# Redesigning a three-helix minibinder for an HPt domain-containing protein

The target is an HPt domain-containing protein from Wenzhouxiangellaceae, and the binder is a 78-residue minibinder.

Target sequence: MTKPLLCPSQLAEIRALEKVRPGFPEQMLALFGEAARESLDGCFGAWLSEDGPQLQSFAHRLKGTAASFGALELRQKAERLEIDAGRETPIERQRLTDIEQTIEATRQAYADWLSRT

Starting binder, the first template: MSSEEEKEYVKKVIEEMKKRFEEIIDDLEKTGDTEEAMKKLKDLVDFLMENIIKKNLEAGQLLLRKLRRLLKIIEKKQ

Co-folded model of the target and the binder:
């Protein structure tokens, strides 16, 4: 079984606050997109500069963003990238483009979830 | 605002939100006024979203968990 893209219990937590703040789930999706893009751009920049500590720092931020939104698969990939960047293991560009694809899949899964009920 | 000033601002705001959270619980326990508690909860969620969440997403999400628990408490008393 592959780990789901999004944690169901965290999705329920986000939905529950909609009655308190109209549009809350949509606002959280926008925040996820902004934070994930910002961290990913930092990862690409650090990767291009061959700056392992900076890559580790941006991967850590991406992991935190993913954890905050229950993005289970993204969190796992960001954590692995953080570890490998800390070891200064050579990192292929494909690792970052795979993370980019996972971010988009996660956003789409969240958007699909929002359209139900 | 410098990074250090931003961290200090966020820390101060987090402490203020914790105080407001406890005040809502105390008032609810004394009065049973779930409508007032809900209004104050809405204000706290708005404040968090506008002032903390973009500056420190992790801290913001931890505070949102607390506010969600408060929502459950209010709903149980309704």
């Amino acid at each position: 079984m592959t780990k789901p893209l999004l944690c169901p219990s965290q999705l329920a937590e986000i939905r529950a606050l909609e009655k308190v703040r109209p549009g809350f789930p949509e606002q959280m999706l926008a925040l996820f997109g902004e934070a994930a893009r910002e961290s990913l751009d930092g990862c690409f920049g650090a990767w291009l500069s061959e700056d392992g500590p900076q890559l580790q720092s941006f991967a850590h931020r991406l992991k935190g963003t993913a954890a905050s939104f229950g993005a289970l698969e993204l969190r796992q990939k960001a954590e692995r990238l953080e570890i490998d960047a800390g070891r200064e293991t050579p990192i292929e560009r494909q690792r970052l483009t795979d993370i980019e694809q996972t971010i988009e899949a996660t956003r789409q899964a969240y958007a699909d979830w929002l359209s139900r009920t | 605002m410098s990074s250090e000033e931003e961290k200090e601002y966020v820390k101060k705001v987090i402490e203020e939100m914790k105080k407001r959270f406890e005040e809502i619980i105390d008032d609810l326990e004394k009065t049973g006024d779930t409508e007032e508690a809900m209004k104050k909860l809405k204000d706290l969620v708005d404040f968090l979203m506008e002032n903390i969440i973009k500056k420190n997403l992790e801290a913001g999400q931890l505070l949102l968990r607390k506010l969600r628990r408060l929502l459950k408490i209010i709903e149980k008393k309704q």

Every structure and every ranking here is computed; nobody has measured whether any of these designs binds.

## 1. K42E

What happens when a basic side chain in the binder's helix 2 becomes acidic? Lys42 packs against the target's Val20, and K42E reverses its charge.

Prediction: the mutant ranks higher than the template and replaces it, so K42E is carried forward. Glu42 still packs against Val20. The other changes are elsewhere: binder residues Glu6 and Met38 gain contacts with the target's His60 and Val20, while Ile53 loses Leu31. These contacts don't single out a reason for the gain.

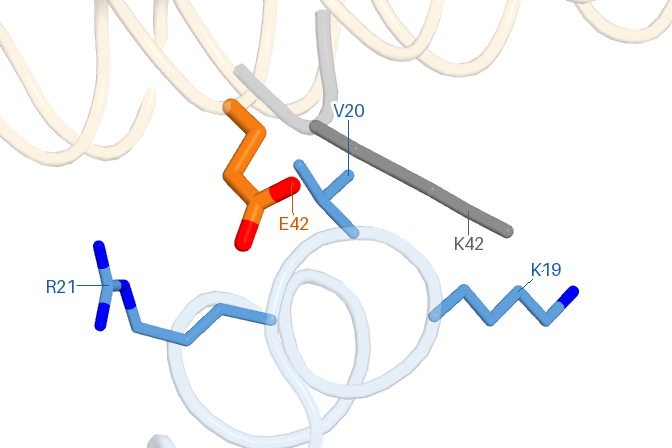
K42E in close-up, with the old side chain in gray, the new one in orange, and the target's Lys19, Val20 and Arg21 in blue. Here and below, any dashes link polar atoms that lie close in one sampled model; the text counts only contacts that most of the models share.

## 2. M38T, M49R, L71K

Can three greasy contacts be made polar at once? In helix 2, Met38 packs on the target's Val20, and Met49 lies against Phe24, Gln27, Met28 and Leu31. In helix 3, Leu71 covers Lys19 and Val20. The substitutions are M38T, M49R and L71K.

Prediction: this mutant ranks far lower, and the template stays. The model finds no reliable placement for the new side chains. A likely reason is that Arg49 and Lys71 bring positive charge to a surface that already has Lys19 and Arg21, though the trio can't be separated.

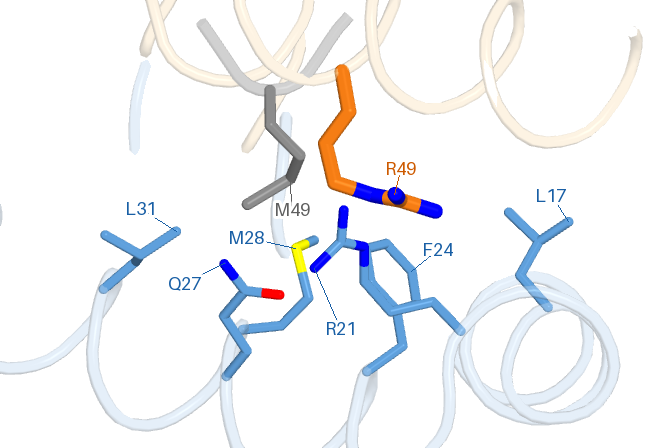
M49R laid onto the earlier design's pose, with the target's Leu17, Arg21, Phe24, Gln27, Met28 and Leu31.

## 3. L57Y

Does a larger, aromatic side chain help in the loop before helix 3? Leu57 sits at the edge of the interface, only just within reach of the target's Gly64 and Ser68. L57Y is the sole substitution.

Prediction: the mutant ranks level with the template, which is kept. Tyr57 has the same marginal contacts as Leu57, which probably explains why so little changes. Glu6 does lose its packing on the target's His60.

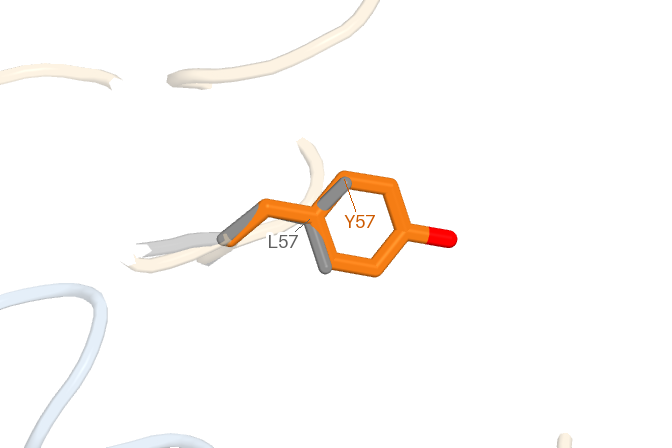
L57Y in close-up, where no target residue is close enough to be drawn.

## 4. L57F

What if the ring comes without the hydroxyl? L57F is tried at the same loop position, where Leu57 has only slight contact with the target's Gly64 and Ser68.

Prediction: again the ranking is about the same, and the template is unchanged. Phe57 reaches no further into the target than Leu57 did. An aromatic ring seems to have little to work with here.

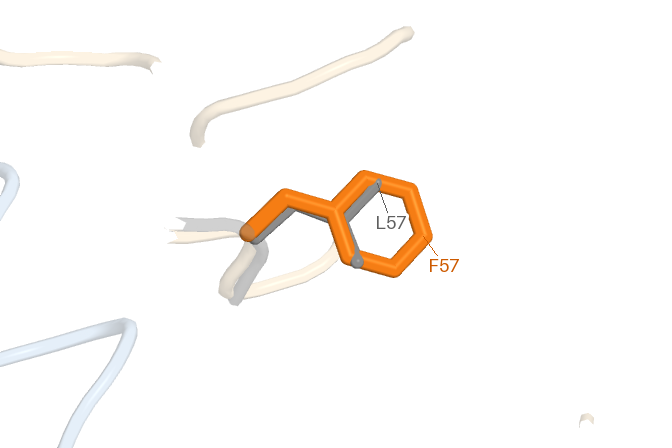
L57F in close-up, where no target residue is close enough to be drawn.

## 5. I53Y, L71F, E75N

Can two aromatics and a neutral side chain serve where aliphatics and an acid do now? Ile53, in helix 2, packs on the target's Met28, Ser68 and Phe69. In helix 3, Leu71 covers Lys19 and Val20, and Glu75 forms a salt bridge with Lys19. The substitutions are I53Y, L71F and E75N.

Prediction: the mutant falls far below the template, which stays in place. No trustworthy pose emerges for the changed residues. Asn75 has no charge to offer Lys19, which may contribute, but the shares of the three substitutions are unknown.

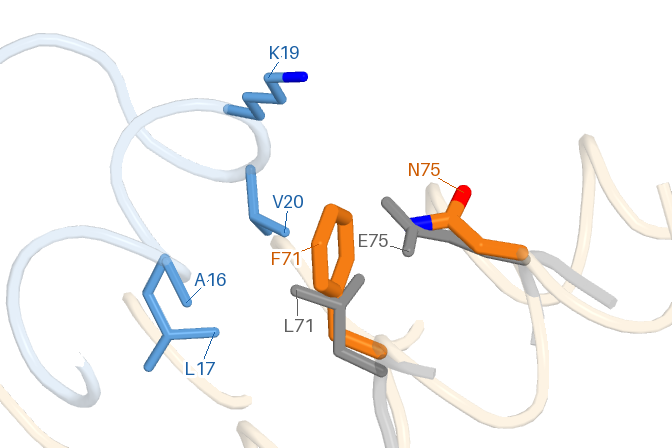
L71F and E75N in close-up, with the target's Ala16, Leu17, Lys19 and Val20.

## 6. E6S, L41Y, E58F

How much do two acids and a leucine matter? Glu6, in helix 1, hydrogen-bonds to the target's His60. Leu41, in helix 2, packs on Val20. Glu58, in helix 3, makes salt bridges with Lys63 and Arg75 and also packs on Ala67. The mutant combines E6S, L41Y and E58F.

Prediction: it ranks far lower, so the template remains. The interface is no longer modelled with confidence. Phe58 cannot pair with two basic residues, a plausible part of the loss, although all three substitutions arrive together.

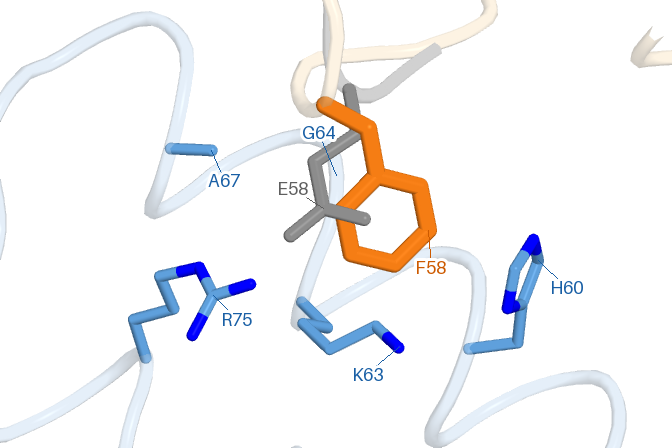
E58F laid onto the earlier design's pose, with the target's His60, Lys63, Gly64, Ala67 and Arg75.

## 7. L41V, E58K, Q61L

What follows from a trimmed leucine, a reversed charge and a lost polar group? Leu41 packs on the target's Val20, Glu58 bridges Lys63 and Arg75, and Gln61, in helix 3, hydrogen-bonds to Gln10. The substitutions are L41V, E58K and Q61L.

Prediction: the ranking drops far below the template, which is retained. The whole pose shifts. Val41 has no steady contact, Lys58 only brushes Ser68, and Leu61 now packs on Ser68 instead of Gln10. Lys58 would probably repel Lys63 and Arg75, but the other two substitutions may matter as well.

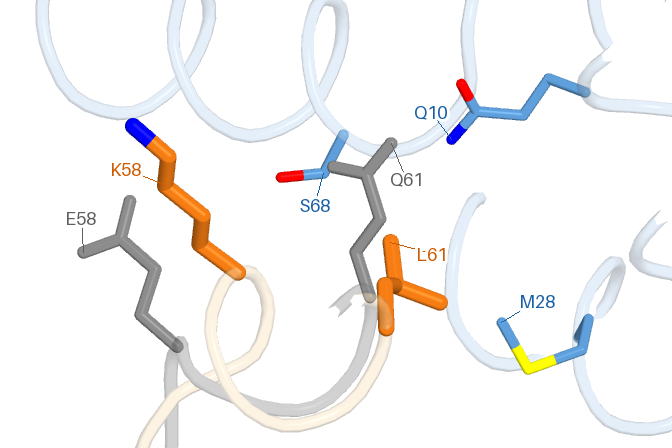
Q61L and E58K, with the old binder laid onto the new pose, beside the target's Gln10, Met28 and Ser68.

## 8. N56G, Q61E, R68A

Does the start of helix 3 prefer an acid, and does its middle need an arginine? In the loop, Asn56 packs on the target's Arg61 and hydrogen-bonds to Thr65. Gln61 hydrogen-bonds to Gln10, and Arg68 packs on Ala12, Glu13 and Ala16. The substitutions are N56G, Q61E and R68A.

Prediction: the mutant ranks higher and becomes the template, carrying all three substitutions forward. Gly56 and Ala68 make less contact than their predecessors. Glu61 keeps its packing on Gln10 and gains a salt bridge with Arg75, the likeliest benefit on view, though nothing isolates it.

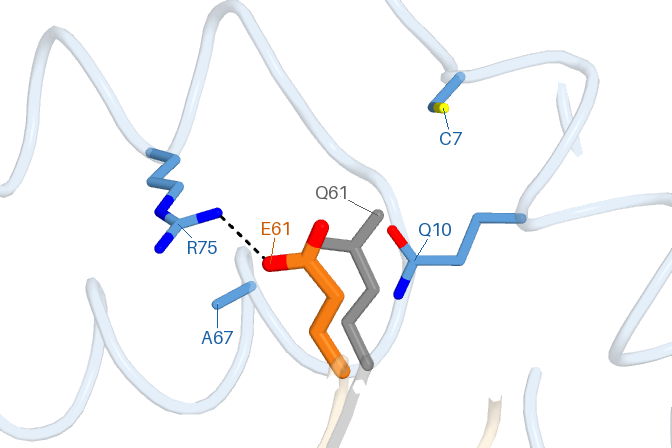
Q61E in close-up, with the target's Cys7, Gln10, Ala67 and Arg75.

## 9. M49L, K55M, L64V

Will small reshapings of the greasy surface be tolerated? Met49 and Leu64 both pack on the target's Phe24, while Lys55, late in helix 2, only grazes Arg61. The substitutions are M49L, K55M and L64V.

Prediction: the mutant ranks far lower, and the template holds. Leu49 keeps Phe24 and adds Gln27, but Val64 trades Phe24 for Glu13 and Ile14. Ile53 also loses Met28 and Phe69, and Lys54 loses Leu31. The thinner hydrophobic packing may be to blame, but its source among the three is unclear.

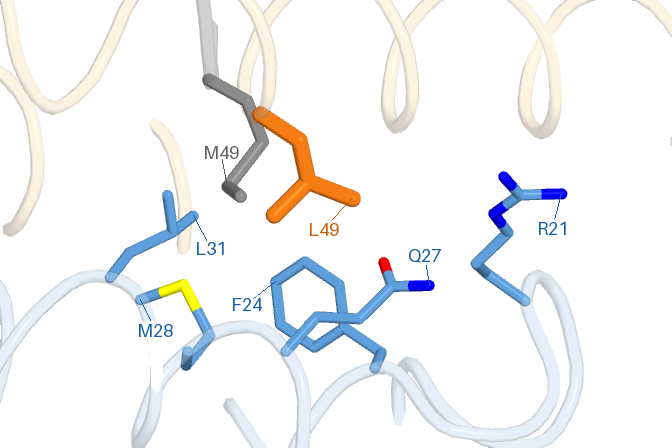
M49L in close-up, with the target's Arg21, Phe24, Gln27, Met28 and Leu31.

## 10. L41W, I53V, E75W

Can bulk at two sites make up for a trim at a third? Leu41 packs on the target's Val20, Ile53 on Met28, Leu31, Ser68 and Phe69, and Glu75 pairs with Lys19. The mutant carries L41W, I53V and E75W.

Prediction: far lower than the template, which stays. Trp41 moves to Leu17, the smaller Val53 keeps only Ser68 and Phe69, and Trp75 packs on Lys19 and Val20 without a salt bridge. Lost charge pairing at position 75 is one plausible factor among several.

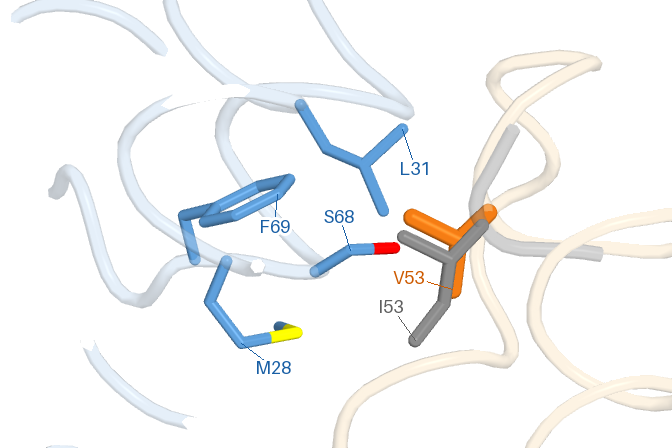
I53V in close-up, with the target's Met28, Leu31, Ser68 and Phe69.

## 11. I53S, R65K, A68Q

What if a greasy residue turns small and polar while helix 3 changes nearby? Ile53 packs on the target's Met28, Leu31, Ser68 and Phe69. Arg65 forms a salt bridge with Glu13, and Ala68 packs on that same residue. The substitutions are I53S, R65K and A68Q.

Prediction: the mutant ranks far below the template, which doesn't change. Ser53 barely meets Leu31, Lys65 packs on Glu13 without the salt bridge, and Gln68 still packs there. Ser53 is probably too small and polar for its greasy neighbors, though it is not tested alone.

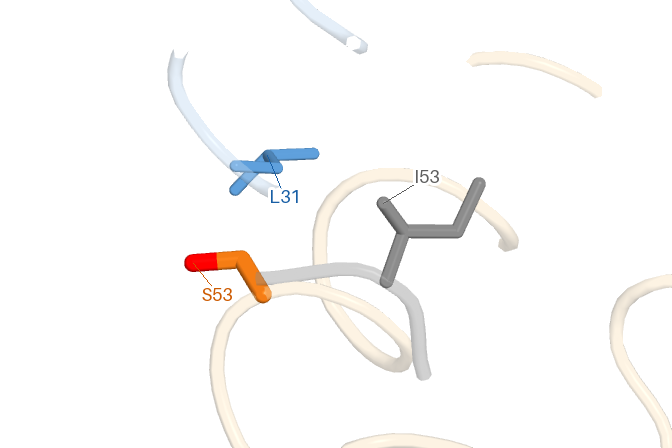
I53S, with the old binder laid onto the new pose, beside the target's Leu31.

## 12. M38E, G60A, L64R

Can charge stand in for grease at two positions? Met38 packs on the target's Val20, Gly60, in helix 3, hardly reaches Ser68, and Leu64 packs on Phe24. The substitutions are M38E, G60A and L64R.

Prediction: the ranking is about the same, so the template is kept. Glu38 adds a salt bridge with Lys19, and Ala60 packs on Ser68. Arg64 leaves Phe24 but pairs with Glu13 and hydrogen-bonds to Gln10 and to the backbone of Ser68. New polar contacts may offset the lost packing.

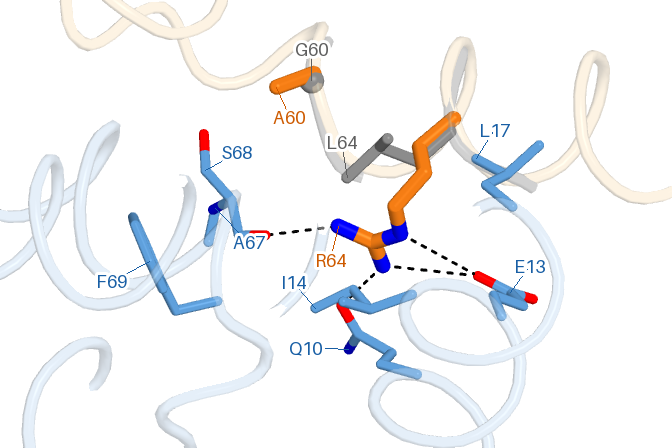
L64R and G60A in close-up, with the target's Gln10, Glu13, Ile14, Leu17, Ala67, Ser68 and Phe69.

## 13. I53H, G56N, E61L

Does the template depend on its newer residues at 56 and 61? Gly56 lies loosely near the target's His60, Arg61, Gly64 and Thr65, and Glu61 pairs with Arg75. Ile53 packs on Met28, Leu31, Ser68 and Phe69. The substitutions are I53H, G56N and E61L.

Prediction: the mutant ranks far lower, leaving the template as it was. His53 only grazes Leu31, Asn56 has no steady contact, and Leu61 packs on Met28 and Ser68. Losing the acid opposite Arg75 probably hurts, with the other two changes possibly adding to it.

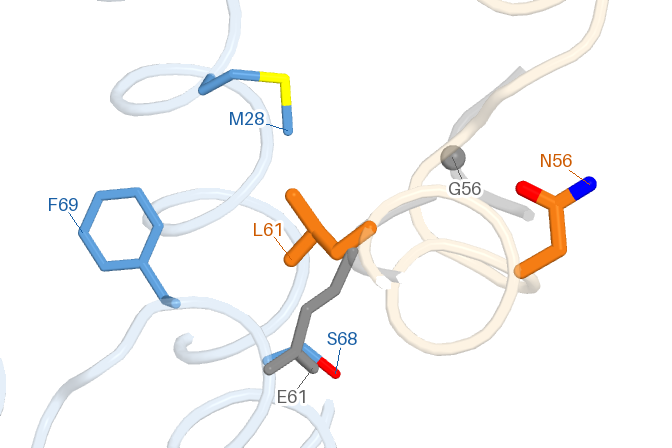
E61L and G56N, with the old binder laid onto the new pose, beside the target's Met28, Ser68 and Phe69.

## 14. D46E, L64A, R65I

Is a longer acid as good, and can two helix 3 contacts be cut back? Asp46, in helix 2, forms a salt bridge with the target's Arg21. Leu64 packs on Phe24, and Arg65 pairs with Glu13. The substitutions are D46E, L64A and R65I.

Prediction: far lower again, and the template stands. Glu46 keeps its salt bridge. Ala64 barely reaches Leu17, and Ile65 touches Glu13 but cannot pair with its charge. The losses at 64 and 65 look more telling than the change at 46, though this is an inference.

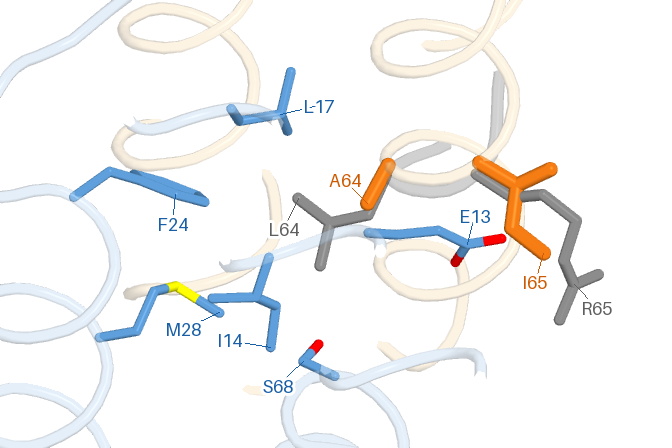
L64A and R65I in close-up, with the target's Glu13, Ile14, Leu17, Phe24, Met28 and Ser68.

## 15. V45D, I53M, A68V

Can an acid sit against an aromatic ring? Val45, in helix 2, packs on the target's Phe24, Ile53 on Met28, Leu31, Ser68 and Phe69, and Ala68 on Glu13. The mutant combines V45D, I53M and A68V.

Prediction: it ranks lower, though not drastically, and the template remains. Asp45 still touches Phe24, Met53 gives up only Leu31, and Val68 adds Leu17. A charged group against Phe24 is a poor match and may explain the drop.

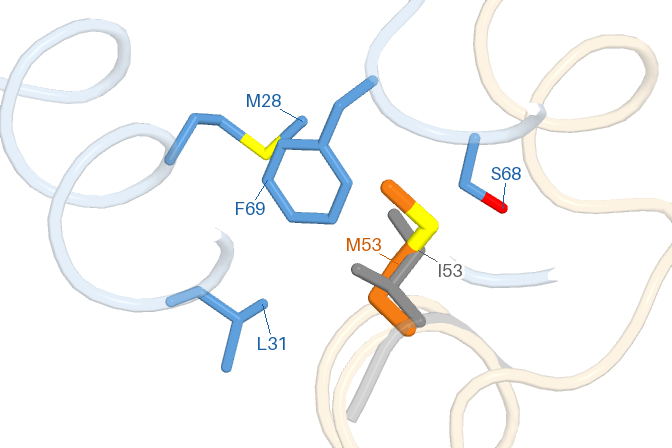
I53M in close-up, with the target's Met28, Leu31, Ser68 and Phe69.

## 16. E42K, M49E, I52V

What if position 42 gets its original lysine back while an acid enters further along helix 2? Glu42 packs on the target's Val20, Met49 packs on Phe24, and Ile52 has no steady target contact. The substitutions are E42K, M49E and I52V.

Prediction: the mutant ranks higher and becomes the template, with all three substitutions carried forward. Lys42 still packs on Val20, and Val52 remains out of contact. Glu49 gives up Phe24 for a salt bridge with Arg21, a likely source of the gain, though the three are not tested separately.

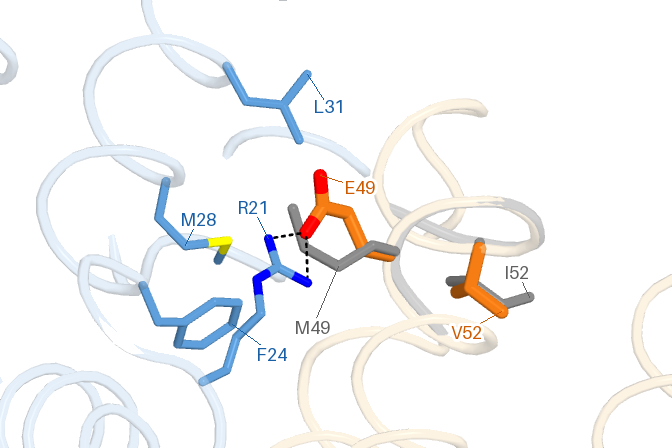
M49E and I52V in close-up, with the target's Arg21, Phe24, Met28 and Leu31.

## The best design

The last template is the best overall, and it ranks far higher than the starting design. It differs from the start by M49E, I52V, N56G, Q61E and R68A.

Final binder: MSSEEEKEYVKKVIEEMKKRFEEIIDDLEKTGDTEEAMKKLKDLVDFLEENVIKKGLEAGELLLRKLARLLKIIEKKQ

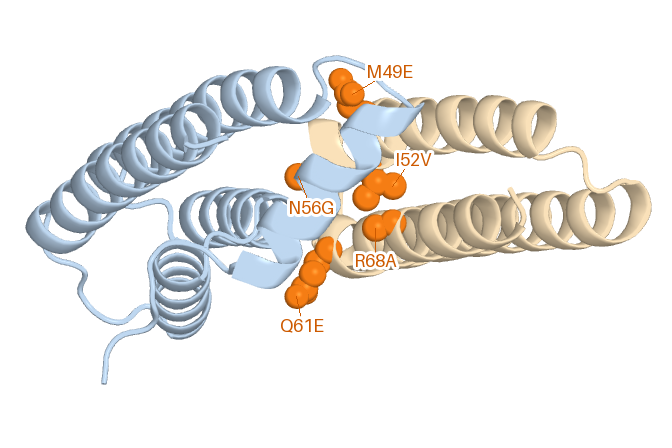
The whole final complex, with the target in pale blue, the binder in pale orange, and the side chains that differ from the start as orange spheres.

## What this target wants from a binder

The predictions favor acids facing the target's basic residues. In the final model, Asp46 and Glu49 pair with Arg21, Glu58 with Lys63 and Arg75, Glu61 with Arg75, and Glu75 with Lys19. Mutants that lose the acid at 58, 61 or 75 all rank far lower, though always with other changes. Arg65 is the counterpart, a basic residue facing Glu13, and neither Lys nor Ile replaces it successfully in the combinations tried.

Between these charges, the predictions favor aliphatic side chains. Ile53 packs against Met28, Leu31, Ser68 and Phe69, and all five replacements come in mutants that rank lower. Leu41 and Leu71 also appear best left alone. Leu64 is less strict: Val and Ala accompany large drops, but Arg appears in a mutant that holds level.

Some positions matter less or remain unclear. Tyr and Phe at 57, each tested alone, change almost nothing. Position 42 accepts either charge: Glu helps when tested alone, yet Lys returns in a mutant that ranks higher. Small residues at 56 and 68 belong to the best design, but their own effects are never isolated.

What to avoid, on these predictions, is adding positive charge near Arg21, Lys63 or Arg75, removing an acid that already has a basic partner, or putting small or polar side chains at position 53.